The target is the NirD subunit of siroheme decarboxylase from Pseudomonas aeruginosa.

Target sequence: MDDLSRRLLARYQKGLPICAEPYRRMAETLGCSEAEVLERLRRLEADGALSRVGPVLRHQRAGASTLAALAVPEERLQRVAERISQYAEVNHNYQREHRYNLWFVLTAGDRAQLDRVLAEIAADTGLQPLDLPMQEAYCIDLAFPLEASR

Starting minibinder sequence: SSPRFDLASALAQLMLAVLAFPDRDSDKAFWDTLFDKIMATVEASEARNIEQVKARAREALAYLRDEKRRGKDTPPVRRSIRMVEEILRELEQ

Folding the sequences together gives this model.
Amino acid sequence: MDDLSRRLLARYQKGLPICAEPYRRMAETLGCSEAEVLERLRRLEADGALSRVGPVLRHQRAGASTLAALAVPEERLQRVAERISQYAEVNHNYQREHRYNLWFVLTAGDRAQLDRVLAEIAADTGLQPLDLPMQEAYCIDLAFPLEASR
Amino acid sequence: SSPRFDLASALAQLMLAVLAFPDRDSDKAFWDTLFDKIMATVEASEARNIEQVKARAREALAYLRDEKRRGKDTPPVRRSIRMVEEILRELEQ
Repeated sequence: MDDLSRRLLARYQKGLPICAEPYRRMAETLGCSEAEVLERLRRLEADGALSRVGPVLRHQRAGASTLAALAVPEERLQRVAERISQYAEVNHNYQREHRYNLWFVLTAGDRAQLDRVLAEIAADTGLQPLDLPMQEAYCIDLAFPLEASR
Repeated sequence: SSPRFDLASALAQLMLAVLAFPDRDSDKAFWDTLFDKIMATVEASEARNIEQVKARAREALAYLRDEKRRGKDTPPVRRSIRMVEEILRELEQ
């Protein structure tokens, strides 16, 4: 495993930066190209080294991003979570003990595409998504505590 | 760049910070309580009730500051405090 792969794993084992262009942000932090980041992430995912990054190979170069949530009846939660994960625009989901119990980040080329995906999710699930659009200026880096303690 | 404050974006990023930090070894009671307080702030924002947004954000900030004083002085807690402080600062302009 090369040095870049070790740094990626050390910084992002618990998740990607949550922003519109997470792989670009990672590249900036590590001093490399976005292509180099994506190549190493594909290898680390294929080798099973990344347990919390999610489906990095489905990443599209995003111009728009949003945090969405669904209020899913408990008996449907697993099936709805699996269905949501099939959308190419969905990068990761989070489950919580709350009325809004399924949270996920959407990324796409523009806001209109995000709106269409949210409408498709609403039609598929019969559930109206909560929609919290994000601006790039408020990107959060969620690296491991050792790196984040800086 | 000239940052244009956007309440929905700031709340989304705060919520993600809360969602992304709890893991199997995290303090579940603390993170669940913080999630509920941030969610109450989000719900006030969805209702377009700016005074309620401020009130709920102040409650979240007070909780975070109390937990920090009681010993939970960690980078995620300090970052959450800064994010809530920024939201309140922008809304009080």

All structures and effects on binding described here are computed predictions, not measurements.

The first step applies Q13S to the starting design, which serves as the template, and predicted binding is unchanged. In binder helix 1, Q13 hydrogen-bonds to the backbone of target Y138 and C139 and rests against both, as well as I140. The shorter serine keeps no lasting contact, while binder S9 picks up target Y138. The glutamine's hydrogen bonds therefore appear dispensable. The template stays as it is.

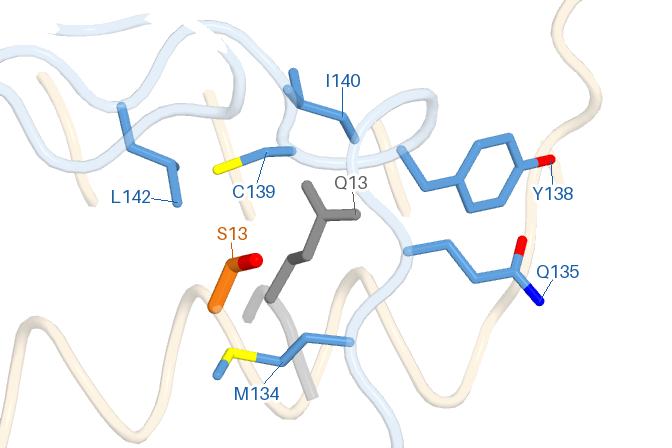
Q13S, with the old side chain in gray, the new one in orange, and target M134, Q135, Y138, C139, I140 and L142 in blue. Only one of the repeated predictions is pictured each time, with dashes for its possible hydrogen bonds; the text counts only contacts that most of the models share.

A20I+E86S is predicted to be tolerated. In helix 1, A20 touches target L142, whereas isoleucine lies against target R52 and Y94 and forms a hydrogen bond from its backbone to R52. In helix 4, serine gives up the marginal contact of E86 with target Y138. Binder D6, A12 and Q13 also lose contacts, which may offset the gains. Neither replacement is retained.

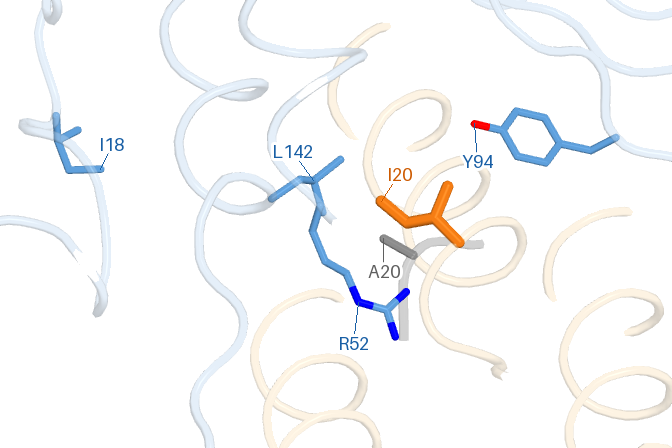
A20I beside target I18, R52, Y94 and L142.

With D23E+M39A, the modelled interface holds level. Binder loop residue D23 has no stable partner, and glutamate only grazes target Q95 and R96. In helix 2, M39 covers target H98, Y100 and W103, of which alanine keeps only H98. Binder E43 now meets target Y100, possibly compensating for the smaller side chain. The pair is not carried forward.

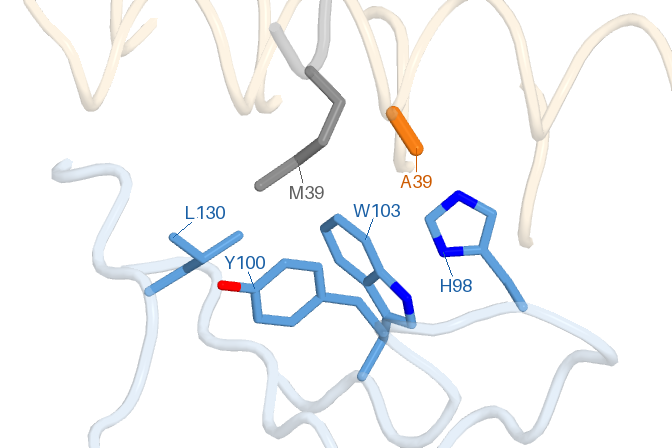
M39A with target H98, Y100, W103 and L130.

A20T leaves predicted binding unchanged. The small, branched threonine contacts target Y94 where alanine contacted L142. Binder S9 and Q13 gain hydrogen bonds to the backbone of target E136, but binder D6 and L19 part from target Q135 and L67, respectively. The exchange appears even, and the template is kept.

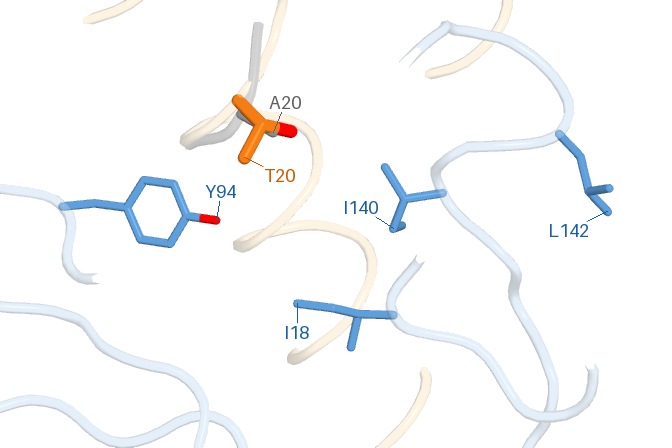
A20T among target I18, Y94, I140 and L142.

The next step, D23E+E46Q, is predicted to be neutral. Binder E23 skims target H92 and Y94. In helix 2, glutamine rests on target L130 just as E46 does, suggesting that this contact uses the carbon chain the two residues share and does not need the negative charge. Neither replacement enters the template.

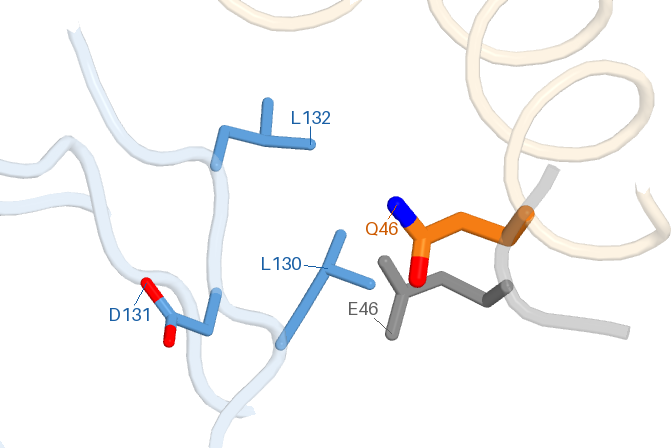
E46Q next to target L130, D131 and L132.

M15W+R24D greatly reduces predicted binding. In the template, M15 of helix 1 lies on the target strand residues L67 and W103, while binder loop residue R24 has no lasting target contact. The variant cannot be placed reliably on the target, so its contacts are unknown. A rigid indole may be too bulky for a site that suits flexible methionine, but the charge reversal in the loop could also contribute. Both are discarded.

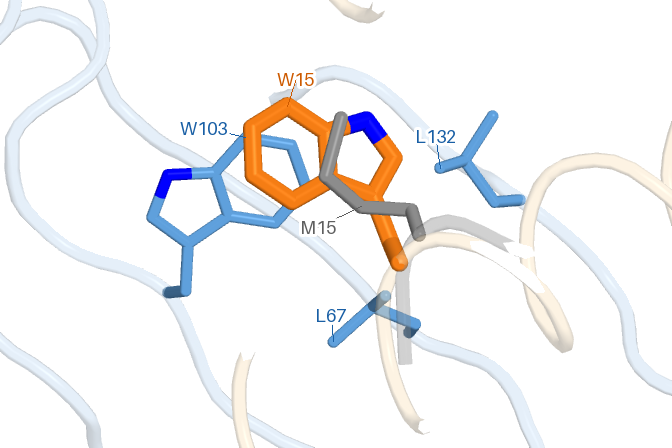
M15W with target L67, W103 and L132.

For F5Y+R79L, predicted binding is unchanged. The aromatic residue in the binder's N-terminal loop moves from target Y138 to I140, and position 79 in helix 4 trades a faint contact with target D141 for one with A143. As the binder shifts, its R4 and D6 reach target Y138, while its Q13 loses the hydrogen bond to that residue's backbone. This edge of the interface seems to allow comparable arrangements, and the template stands.

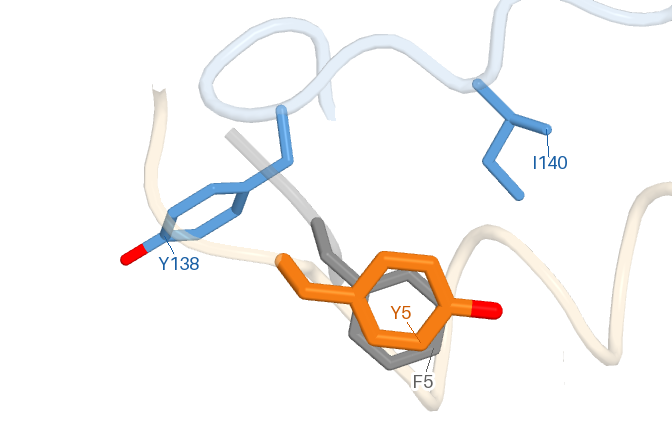
F5Y near target Y138 and I140, with the old binder laid onto the new pose.

Q13R is predicted to be damaging. Glutamine's contacts with target Y138, C139 and I140 give way to glancing ones with S51 and M134. The binder moves, separating its A12 from target L67 and its L16 from target I18, although binder R79 gains a salt bridge with target E45. Since serine is tolerated here, arginine's length or positive charge is a likelier cause than the lost hydrogen bonds. The template keeps Q13.

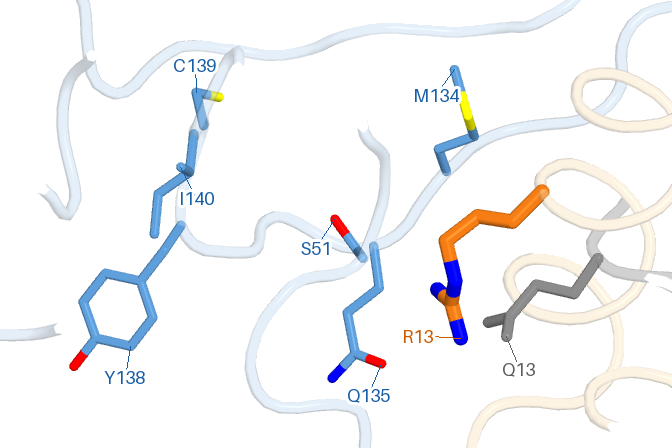
Q13R with target S51, M134, Q135, Y138, C139 and I140.

Under L19Y+M39T, the modelled interface deteriorates sharply. In helix 1, L19 nests among target L67, Y94, R96 and W103, with its backbone hydrogen-bonded to R96. Tyrosine stays against Y94 and R96 and bonds to the backbone of target Q95 instead, but leaves L67 and W103. Binder T39 retains target H98 and Y100 and likewise loses W103. Poorer coverage of this hydrophobic patch is a plausible cause, though the step does not separate the two replacements. Both are dropped.

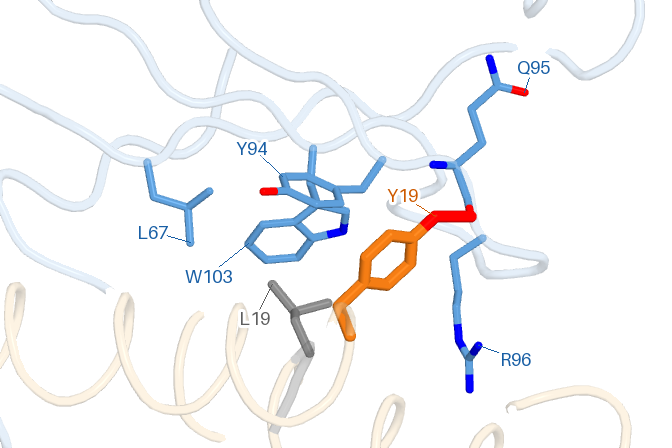
L19Y among target L67, Y94, Q95, R96 and W103.

R4G slightly improves predicted binding. In the binder's N-terminal loop, arginine only brushes target Q135 and Y138, and glycine is similarly peripheral to target A137 and Y138. These contacts do not explain the gain, although added backbone freedom or removal of a charge might. R4G becomes part of the template.

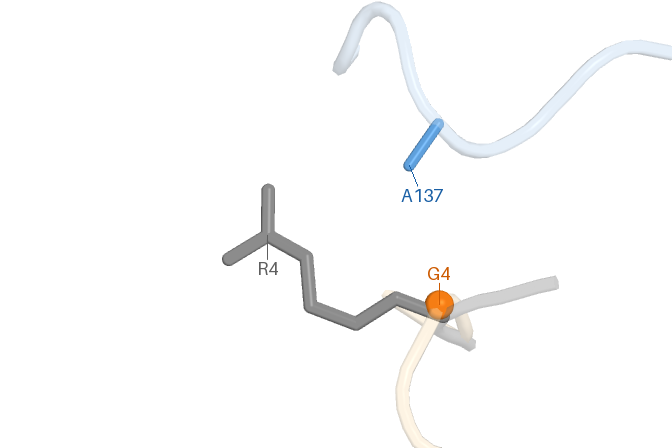
R4G near target A137, with the old binder superposed on the new pose.

On this template, A20T+R48G is predicted to be tolerated. Binder A20 now touches target Y94, whereas threonine meets target A143 in a shifted pose. Binder loop position 48 has no steady partner as either arginine or glycine. Binder L16 gains target L67 and F144, while binder F5 and S9 lose target Y138 and M134, respectively. With no net benefit, the pair is set aside.

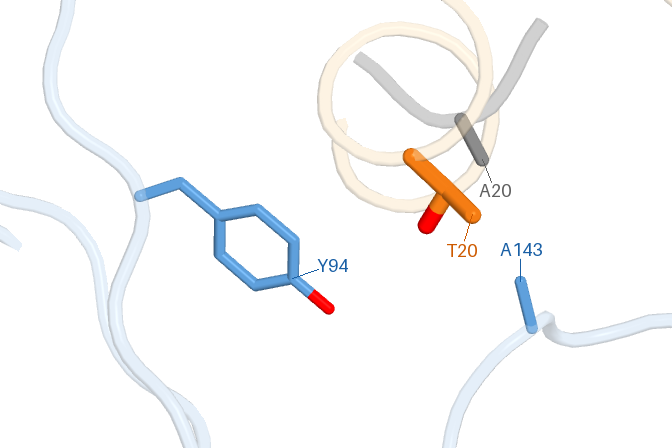
A20T with target Y94 and A143.

D23E alone leaves predicted binding unchanged. The longer side chain reaches from the binder loop to hydrogen-bond with target H92, where aspartate has no stable contact. Binder R24 gains a salt bridge with target D47, but binder K28 loses one with target E97. These polar interactions seem to add little overall, and D23 stays.

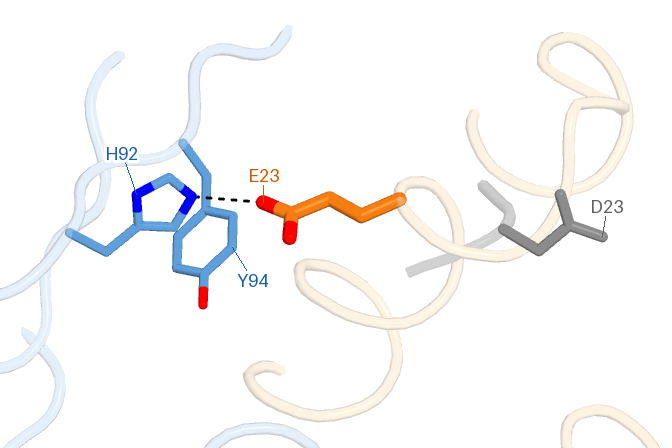
D23E beside target H92 and Y94, with the old binder overlaid on the new pose.

With A12Y, the modelled interface deteriorates. The methyl group of A12 in helix 1 fits against target L132 and M134. Tyrosine keeps both, adds target T66 and L67, and hydrogen-bonds to target S65. However, the binder is displaced, and its L16 loses target V105. The large ring probably keeps the helix from seating closely, at a cost that its own contacts do not repay. Alanine is retained.

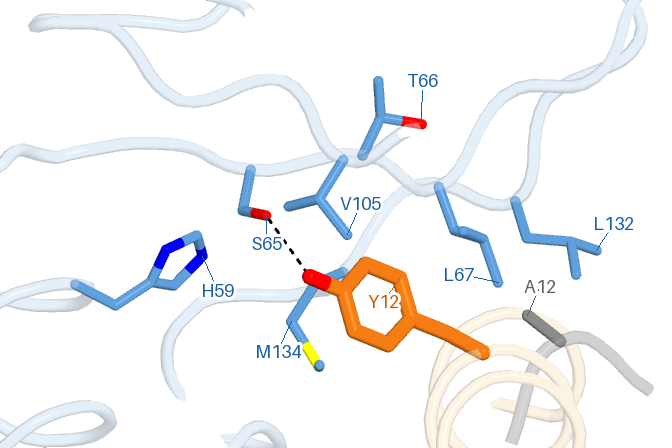
A12Y among target H59, S65, T66, L67, V105, L132 and M134.

Q13E+E86S has no appreciable effect on predicted binding. In this template, Q13 touches target M134 and I140 and bonds to the backbone of Y138 and I140. In an altered pose, glutamate forms a salt bridge with target R52, contacts target V56 and Y138, and hydrogen-bonds to the latter. Binder S86 again lacks a partner. The positive R52 within reach may help explain why position 13 accepts glutamate more readily than arginine. The pair is not adopted.

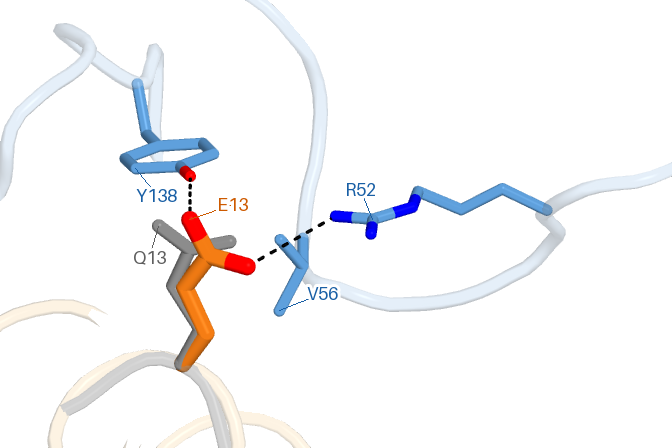
Q13E with target R52, V56 and Y138, the old binder laid onto the new pose.

A8T+R79N is predicted to be advantageous. In helix 1, A8 scarcely reaches target P133, whereas the larger threonine sits against target L132. In helix 4, R79 bonds to the backbone of target D141 and touches L142, while asparagine lies against target V53 and bonds to its backbone. The binder repositions, bringing its P75 onto target L41 and R42. Added hydrophobic contact and an amide suited to backbone bonding could each help, but neither is tested alone. Both replacements join the template.

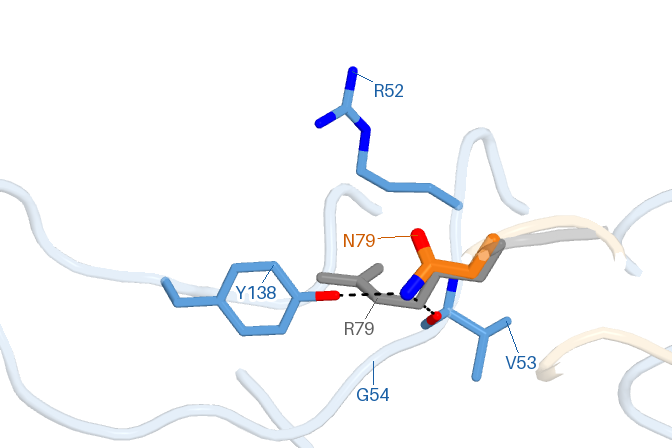
R79N near target R52, V53, G54 and Y138, with the old binder superposed on the new pose.

M39A, now applied by itself, improves predicted binding. As before, methionine spans target H98, Y100 and W103, alanine keeps only H98, and binder E43 moves onto target Y100. Here the pose also shifts: binder A20 returns to target Y94, and target E97 loses both its salt bridge with binder K28 and its proximity to the like-charged binder D32. The smaller residue may let helix 2 settle more favorably. Because D23E+M39A is neutral in the starting design, the benefit seems to depend on the surrounding sequence. M39A is carried forward.

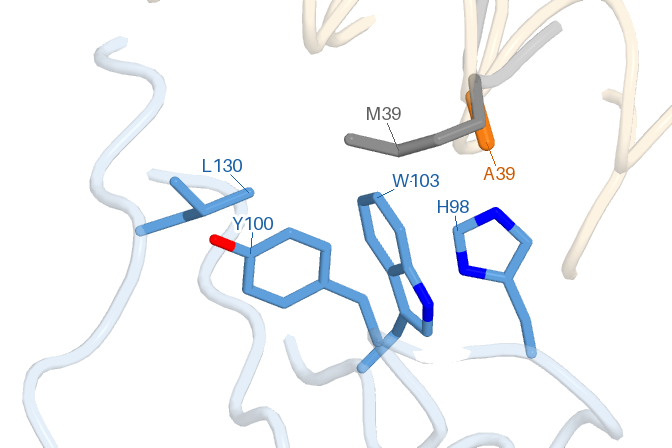
M39A beside target H98, Y100, W103 and L130.

Predicted binding is unchanged by D6N+D23E. Binder loop position 6 rests against target Q135 as either acid or amide, so its charge appears unimportant. Binder E23 makes only a fleeting approach to target L146, where D23 has no lasting contact. The template is left as it is.

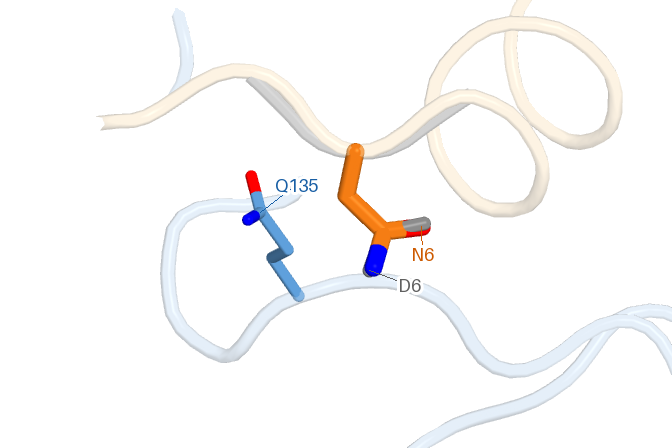
D6N next to target Q135, with the old binder overlaid on the new pose.

D6N+A12Y reduces predicted binding. Binder N6 preserves the contact with target Q135. Binder Y12 keeps alanine's partners, target L67, L132 and M134, and again adds T66 and a hydrogen bond to S65. The binder shifts, and its S9 no longer lies against target M134 and Q135. Since A12Y alone is damaging on an earlier template and D6N is tolerated in the preceding step, the bulky tyrosine is the probable cause. Neither is kept.

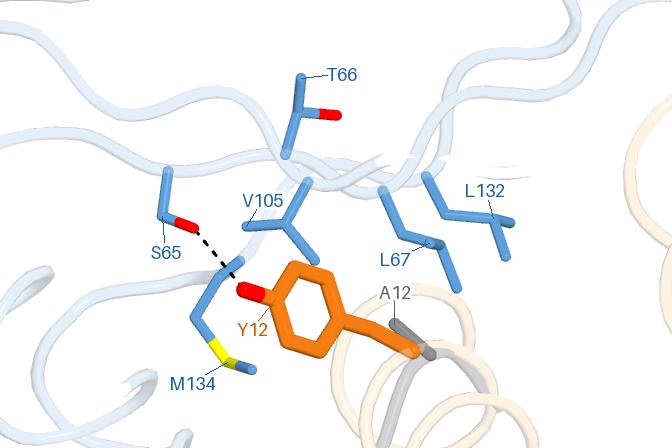
A12Y among target S65, T66, L67, V105, L132 and M134, with the old binder laid onto the new pose.

The best design overall is R4G+A8T+M39A+R79N. Its predicted binding is greatly improved over the start, and its interface is modelled with confidence.

Final sequence: SSPGFDLTSALAQLMLAVLAFPDRDSDKAFWDTLFDKIAATVEASEARNIEQVKARAREALAYLRDEKRRGKDTPPVRNSIRMVEEILRELEQ

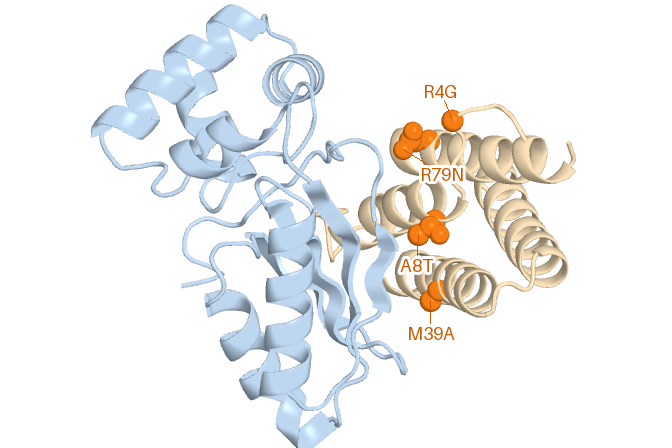
The whole final complex, with the target in pale blue, the binder in pale orange, and side chains that differ from the start as orange spheres.

The predictions favor a binder that lays helices 1 and 2 across the largely hydrophobic strand surface formed by target L67, Y94, W103, V105 and L132. Binder M15, L16 and L19 cover this surface with aliphatic side chains, and the L19 backbone hydrogen-bonds to target R96. Binder F35 adds an aromatic ring against target R96, H98 and W103, and binder V42 touches target L132. Small residues suit the close approaches: binder T8, S9 and A12 along target L132 to Q135, and, in the final context, binder A39 against target H98. At the rim, binder E43 forms a salt bridge with target R99 and rests on Y100. Glycine at binder position 4 is slightly favored, while T8 and N79 are supported only as a pair.

The predictions disfavor tyrosine at binder position 12, arginine at 13 and, most strongly, the combinations M15W+R24D and L19Y+M39T. Every variant that puts a large aromatic residue on the contact face of helix 1 fares worse, even where new hydrogen bonds form. Serine or glutamate at binder position 13 is tolerated without gain, as are the replacements tried at 5, 20, 23, 46 and 86. For this target, a close fit over the hydrophobic strands appears to matter more to predicted binding than extra contacts around the edge.